# Side-chain swaps in an antibody against a YegP family protein

The target, a YegP family protein from Cellulophaga: MIKFQIKQGHTYSFKLKSDKGYTLLKSVNFESKEELNQIANNLNNILQERARFERKTNHNGDFTFSLKDENGKILGNSKKYSSEAGMENGIKNLKKTIDFNDYNNTL

The starting antibody Fv: VH: QVQLQQSGAELVKPGASVKISCKASGVTYTNPLMNWVKQRPGKGLEWIGQINTLNGKTNYNGKFKGKATLTADKSSSTAYMQLSSLSSEDSAVYFCARLEIYVESAVFPYWGQGTSVTVSS VL: DIQMTQTTSSLSASLGDRVTISCRASQDISNYLNWYQQKPDGTVKLLIYYASYLESGVPSRFSGSGSGTDYSLTISNLEQEDIATYFCQQVRTLPLTFGGGTKLEIK

Structure prediction before any mutation:
Amino acid sequence: MIKFQIKQGHTYSFKLKSDKGYTLLKSVNFESKEELNQIANNLNNILQERARFERKTNHNGDFTFSLKDENGKILGNSKKYSSEAGMENGIKNLKKTIDFNDYNNTL
Amino acid sequence: QVQLQQSGAELVKPGASVKISCKASGVTYTNPLMNWVKQRPGKGLEWIGQINTLNGKTNYNGKFKGKATLTADKSSSTAYMQLSSLSSEDSAVYFCARLEIYVESAVFPYWGQGTSVTVSS
Amino acid sequence: DIQMTQTTSSLSASLGDRVTISCRASQDISNYLNWYQQKPDGTVKLLIYYASYLESGVPSRFSGSGSGTDYSLTISNLEQEDIATYFCQQVRTLPLTFGGGTKLEIK
């Protein structure tokens, strides 16, 4: 499920949520609605490529991933996971979130 | 700019099957959900279902389950709809329509030209 | 399933007229309603989305209004090119459903 947000100051963002409503990914802020729309419509393409996920581990042992466009620009960031397996399951759930047309149920 | 080109008109016998194609061009950075719509003469539009053209996953209107089968060939940017066990009720113009997400709503801003299917004895 | 009803199946009007086309949903669709124009040659064009937002490139003489279950498309200053059939579409829930259409003719 994609949930759009419009903030004061003309910045735009989205969240990708699981079926249970947990946020799997928070987008960066975009300066225009048109840029947000283009990214949202391209998410199915972006999520098909493994190279779009940048996996990270911090010094505390937390696992995160970032979603990138084809040029390496960061589109959004995951929550922290306590294990690599948890993070990989988060990526799997993220792909499921946009497999179906749930877009018309946001906002 | 997105363009959807559909295959030509079909004249078919009752009980046969037909497969309609919809070739997309200009679809880089666009939503991959291809929808199919039925229009009988003098009738409204009926949504048949949709297919994600990247992974082949489908969602059908229950009215068309068992009648329509949606497939896609990612490499050729072409979606297909097969109609089976044709009867006179299947005589219609069939459209493909590509979905886009606007922040406010989902829309069908891109439509194919339509494919006429005539089922006659 | 949400049924969409356009009670007027055909409408005749004169050039320069203001016409209103009605669409009623069988339940609340929370402004998730689009309007389409189908020209006599069969081509289909998006006019209005989210009940009242004008699609880019559509003349401003087209406008949409309504809420809940009752929606309208208004064409002011009717022109020859407006000869078409007009369909509403709900995008609130699957299955997506359309109204029966309203055919507009010029006297």

The site is largely helical, with nearby strands and loops. At the start, VH N31, E100 and I101 all hydrogen-bond to target N41, VH I101 and V103 lie against target F4, and VH K57 and E104 form salt bridges with target D99 and K33, respectively. Numbering is sequential along each chain and follows no antibody scheme.

All structures and binding outcomes here are computed, not measured. Each trial modifies the template, meaning the best design so far, and only an improvement replaces it.

## Trial 1: VH L33S

Is VH L33S a predicted improvement or regression in binding?

Result: Neither; it performs on par. This CDR-H1 leucine rests against target N101, whereas serine makes no lasting contact, so that packing appears dispensable.

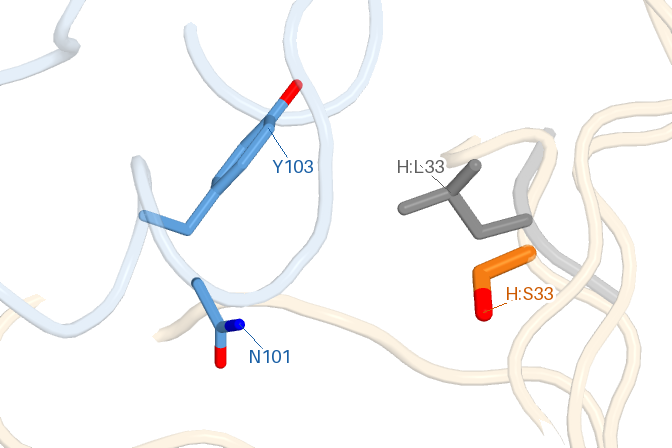
VH L33S near target N101 and Y103, with the old side chain gray, the new one orange and target residues blue. Throughout, dashed lines are the polar contacts of just the one model drawn; the text follows the consensus of the predictions, so the two can differ.

## Trial 2: VH Y29F + L54Y

Is VH Y29F + L54Y predicted to bind more tightly than the template?

Result: No, less tightly. In the template, VH Y29 touches target N42 and hydrogen-bonds to target E70, while VH L54 meets target N44. Phenylalanine lacks the bonding hydroxyl, but the variant cannot be placed reliably and neither swap can be blamed alone.

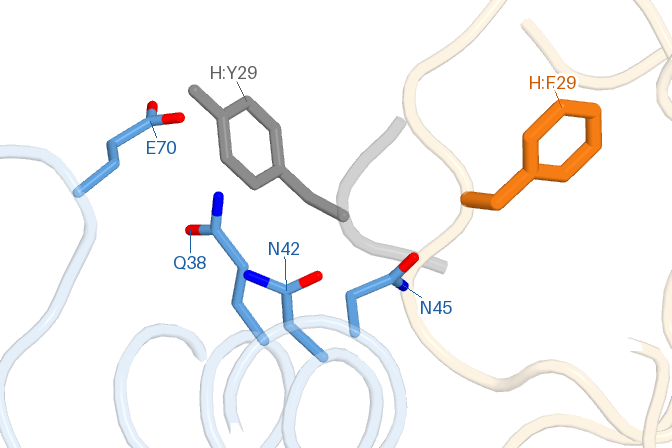
VH Y29F laid onto the template's pose, near target N42 and E70.

## Trial 3: VH I101L

Is VH I101L favourable or unfavourable for modelled binding?

Result: Neither; it looks neutral. At this CDR-H3 position, leucine keeps the backbone hydrogen bond to target N41 and the contact with target Y103. Packing against target F4 disappears, as does the backbone bond between VH N31 and target N41, at no evident cost.

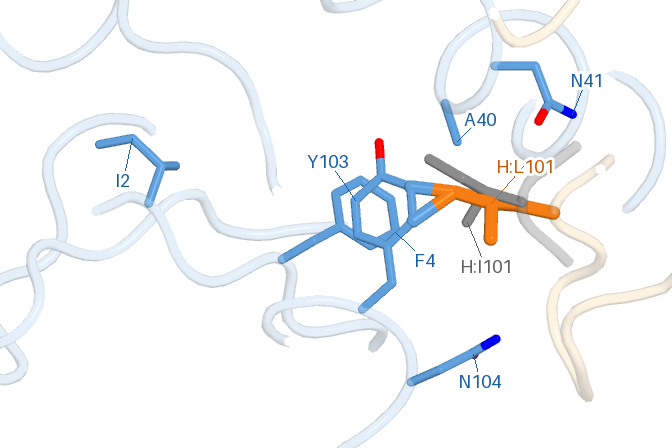
VH I101L beside target F4, N41 and Y103.

## Trial 4: VH E100D

Is VH E100D expected to make the binder stickier?

Result: No, likely far less sticky. The glutamate hydrogen-bonds to target N41, and the variant has no dependable pose. Aspartate keeps the charge but is one carbon shorter, suggesting that reach matters.

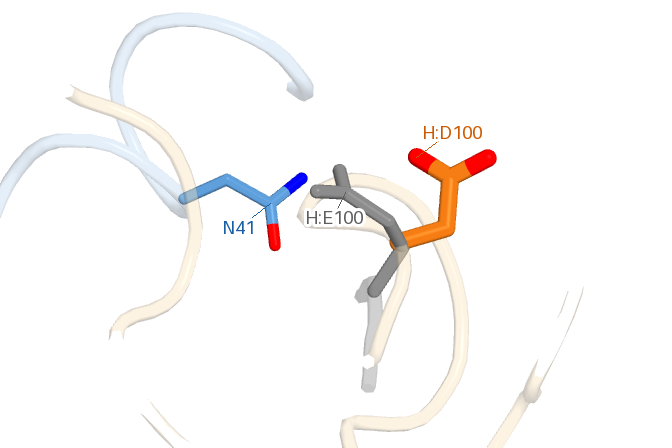
VH E100D laid onto the template's pose, beside target N41.

## Trial 5: VH I101M

In computed binding, is VH I101M an improvement or a regression?

Result: Neither; it matches the template. Methionine, also hydrophobic, preserves the packing against target F4 and Y103 and the backbone bond to target N41.

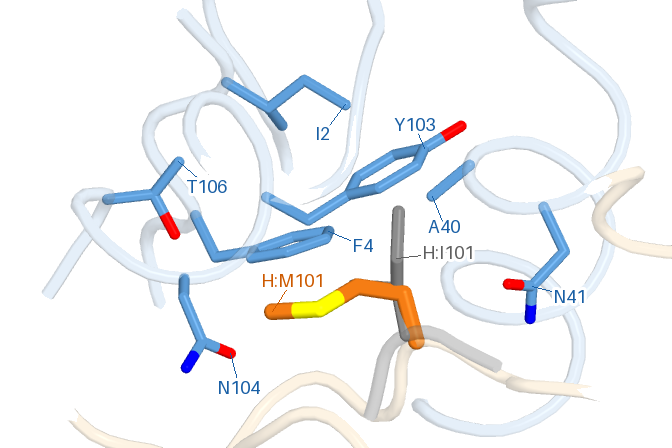
VH I101M among target F4, N41 and Y103.

## Trial 6: VH L54R

Does VH L54R tighten predicted binding?

Result: No, it loosens it. The CDR-H2 leucine sits against target N44, and with arginine the antibody's placement becomes uncertain. A longer, charged side chain may fit poorly against this helix.

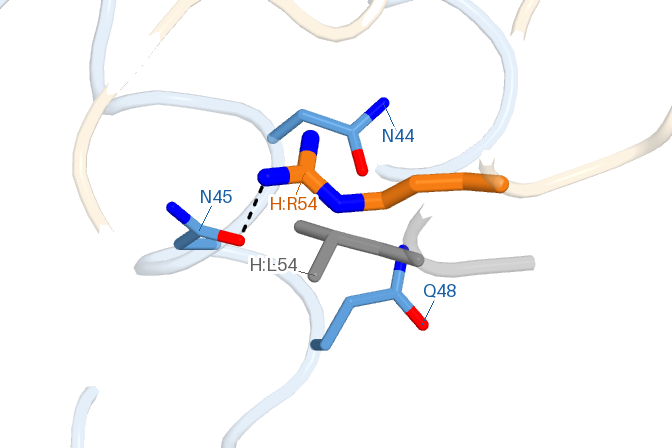
VH L54R near target N44, N45 and Q48.

## Trial 7: VL Y50F

Is VL Y50F predicted to be favourable or unfavourable for binding?

Result: Neither; it appears neutral. The CDR-L2 tyrosine only grazes target L107 and phenylalanine holds no steady contact, so the hydroxyl probably contributes little.

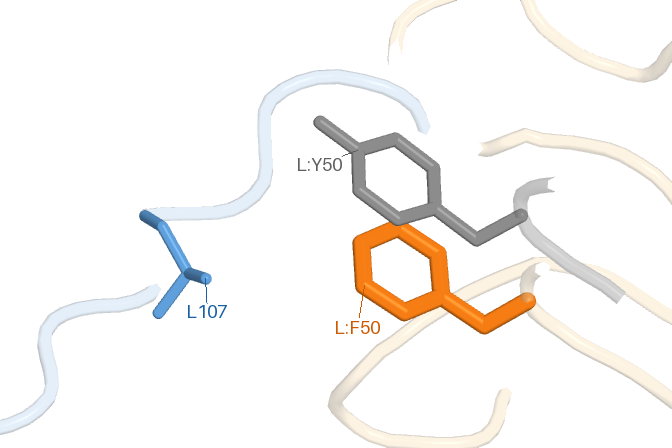
VL Y50F near target L107.

## Trial 8: VH K57M + A106M

Is VH K57M + A106M expected to make the binder stickier?

Result: Yes, likely stickier, and both swaps enter the template. VH M57 gives up lysine's salt bridge with target D99 and lies against target K96 and T97. VH M106 reaches target N101, where alanine had no stable contact.

The pose shifts: VH N52 gains a hydrogen bond to target T97, and VH I101 adds packing against target A40 and F100. The flexible, nonpolar methionines may allow a closer fit, though their contributions cannot be separated.

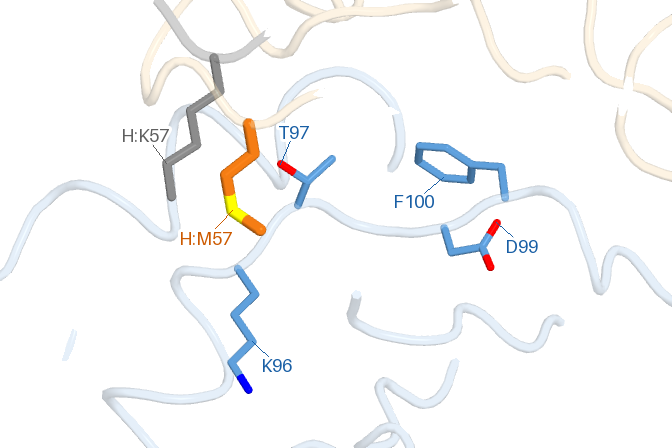
VH K57M beside target K96, T97, D99 and F100.

## Trial 9: VH I101N

For predicted binding, is VH I101N an improvement or a regression?

Result: A large regression. Isoleucine now nestles among target F4, A40, N41, F100 and Y103, while the variant finds no convincing pose. Asparagine is similar in size, so its polar amide probably suits this mostly hydrophobic patch poorly.

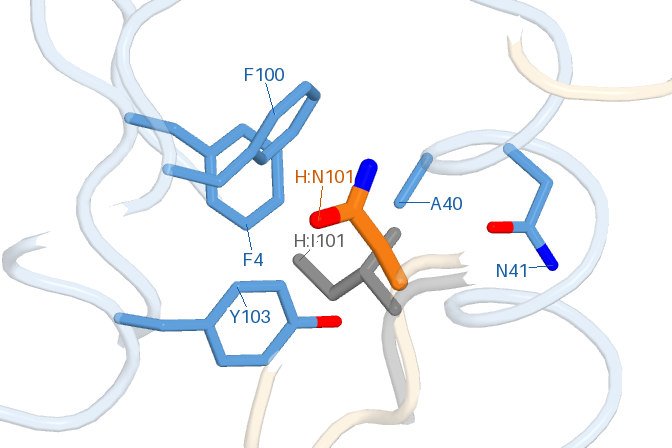
VH I101N among target F4, A40, N41, F100 and Y103.

## Trial 10: VH I101F

Is VH I101F modelled to bind more tightly than the template?

Result: Yes, more tightly, and it is carried forward. Phenylalanine keeps target F4, A40 and F100 and the backbone bond to target N41, and reaches target I6 instead of Y103. VH M106 gains target F100, while VH Y102 loses a backbone bond to target Y103. The ring plausibly fills the hydrophobic patch better.

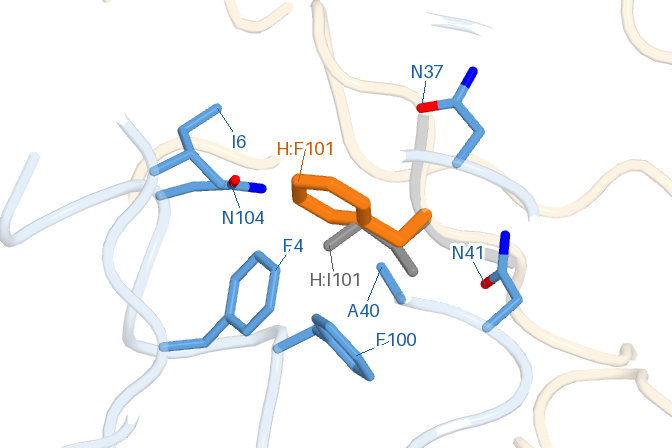
VH I101F among target F4, I6, A40 and F100.

## Trial 11: VH N31T + N59G

Is VH N31T + N59G favourable or unfavourable for computed binding?

Result: Strongly unfavourable. VH N31 holds target N41 through both backbone and side-chain hydrogen bonds, whereas VH N59 has no regular partner. Losing VH N31 is the natural suspect, but the variant has no trustworthy pose, and glycine could also loosen CDR-H2.

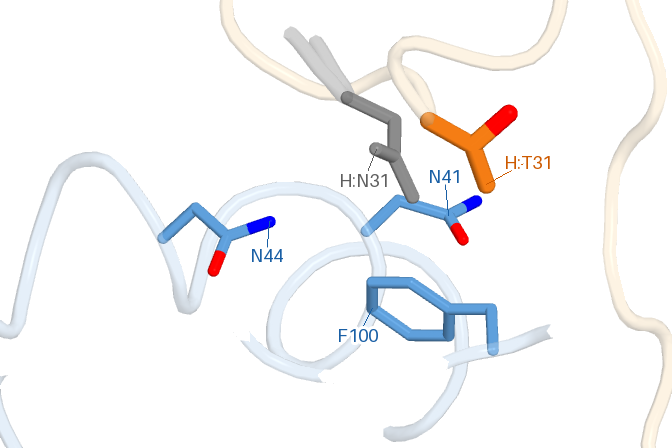
VH N31T near target N41, N44 and F100.

## Trial 12: VH E100L + M106P

Is VH E100L + M106P predicted to make the binder stickier?

Result: No, likely less sticky. VH L100 touches target N41, but its side chain cannot hydrogen-bond. VH P106 keeps target F100 and trades target N101 for Y103. Among other shifts, VH F101 exchanges target I6 for I98. Either the missing bond or proline's rigidity could be responsible.

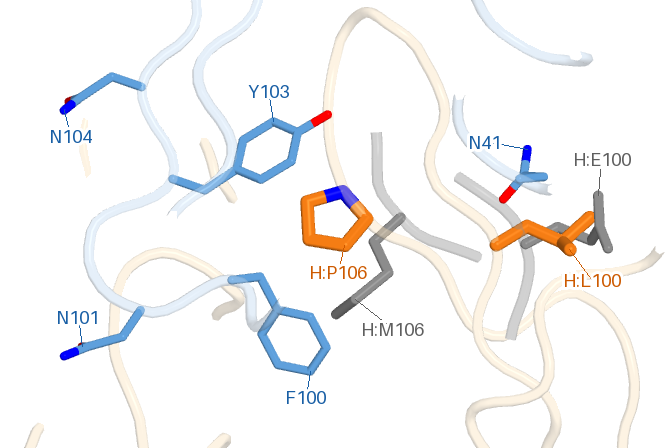
VH E100L + M106P near target N41, F100, N101 and Y103.

## Trial 13: VH S105G

In modelled binding, is VH S105G an improvement or a regression?

Result: An improvement, which joins the template. Serine has no persistent contact, and glycine merely brushes target Y103. VH E100 even loses its bond to target N41, and VH M106 its contact with target F100. The contacts do not explain the gain.

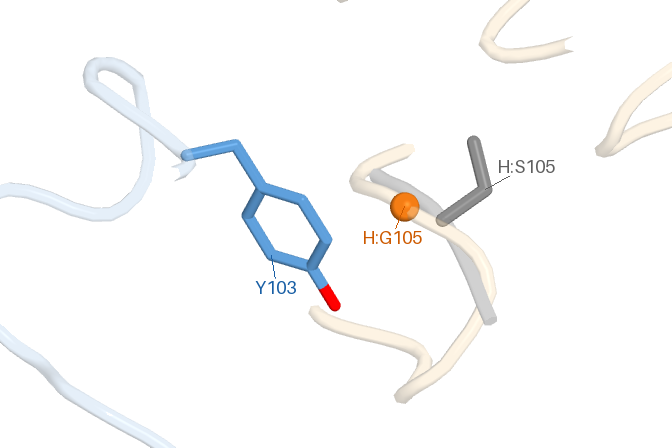
VH S105G beside target Y103.

## Trial 14: VH E100H

Is VH E100H expected to bind more tightly than the template?

Result: Yes, more tightly, so the swap stays. Glutamate by now hardly reaches target N41, whereas histidine packs against it and restores a hydrogen bond. VH P32 also gains target N45. A polar ring may suit the target's amide by offering both a flat surface and a bonding partner.

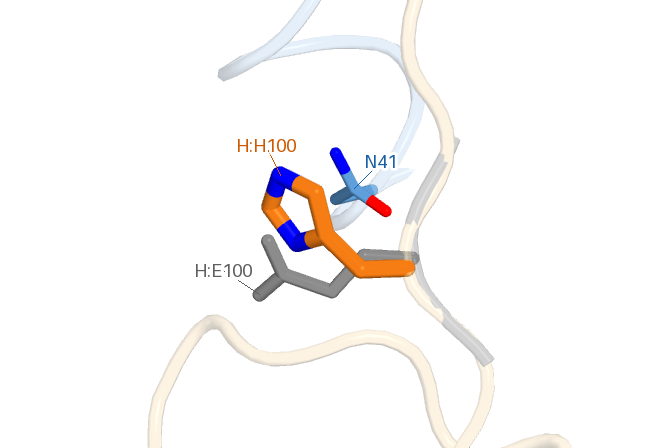
VH E100H beside target N41.

## Trial 15: VH L33V

Is VH L33V favourable or unfavourable for predicted binding?

Result: Unfavourable. Leucine now leans on target F100, while the shorter valine only skims target N44 and T97. Serine was tolerated when leucine's partner was target N101, so the newer, hydrophobic contact seems to matter more.

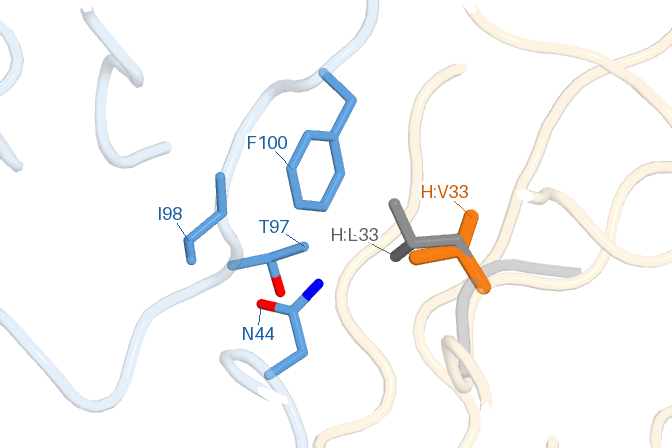
VH L33V near target N44, T97 and F100.

## Trial 16: VH G105A

Is VH G105A expected to make the binder stickier?

Result: No, likely unchanged, and glycine remains. Alanine adds a backbone hydrogen bond to target Y103 without clear benefit, but there appears to be room for its methyl group.

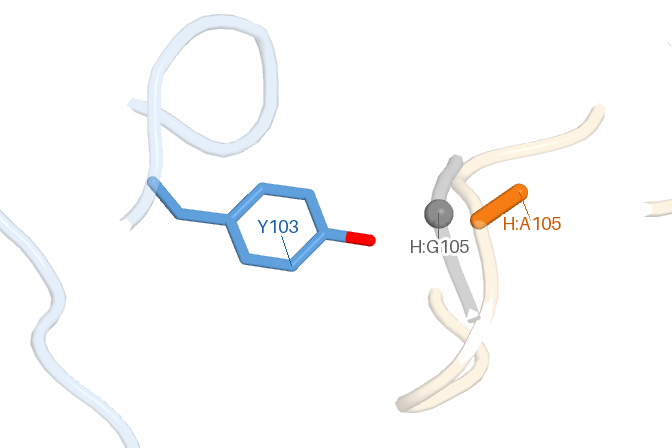
VH G105A beside target Y103.

## Trial 17: VH F101Y

Is VH F101Y a predicted improvement or regression in binding?

Result: Neither; it performs on par, and phenylalanine remains. Tyrosine retains target F4, A40 and F100 and the backbone bond to target N41. It loses target I6, but VH V103 picks up that contact, perhaps compensating.

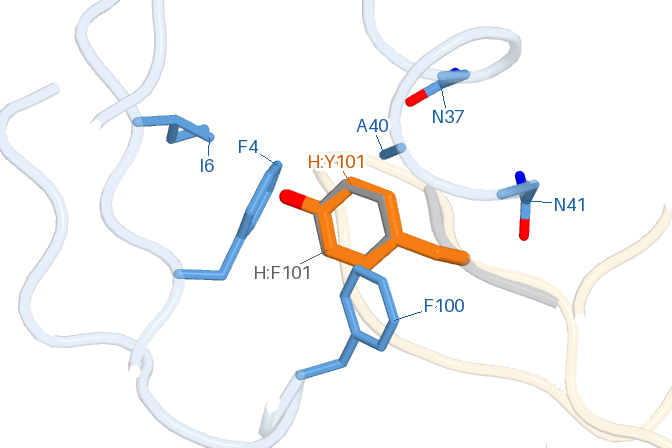
VH F101Y among target F4, I6, A40 and F100.

## The resulting design

The best design carries VH K57M + E100H + I101F + S105G + A106M. It is predicted to bind far better than the starting antibody, with a confidently modelled interface.

Its sequence: VH: QVQLQQSGAELVKPGASVKISCKASGVTYTNPLMNWVKQRPGKGLEWIGQINTLNGMTNYNGKFKGKATLTADKSSSTAYMQLSSLSSEDSAVYFCARLHFYVEGMVFPYWGQGTSVTVSS VL: DIQMTQTTSSLSASLGDRVTISCRASQDISNYLNWYQQKPDGTVKLLIYYASYLESGVPSRFSGSGSGTDYSLTISNLEQEDIATYFCQQVRTLPLTFGGGTKLEIK

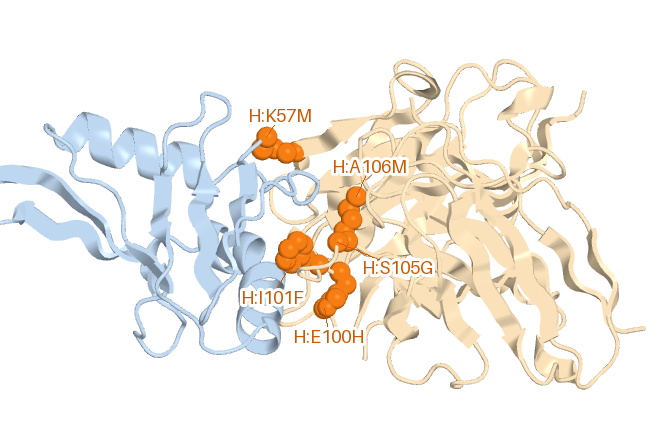
The whole complex, with the target pale blue, the binder pale orange and side chains that differ from the start as orange spheres.

## What this target wants

The predictions favour a hydrophobic side chain at VH 101, preferably aromatic, against target F4, I6, A40 and F100. They also favour hydrogen bonds around target N41, supplied by VH N31, VH H100 and the backbone of VH 101. Supporting these are leucine at VH 33 against target F100, methionines at VH 57 and 106 (introduced only as a pair), and glycine or alanine at VH 105.

They disfavour asparagine at VH 101, aspartate at VH 100, arginine at VH 54 and, in the later pose, valine at VH 33. Paired swaps that replace the hydrogen-bonding side chains at VH 29, 31 or 100 also fare worse, although the accompanying swap may share the blame.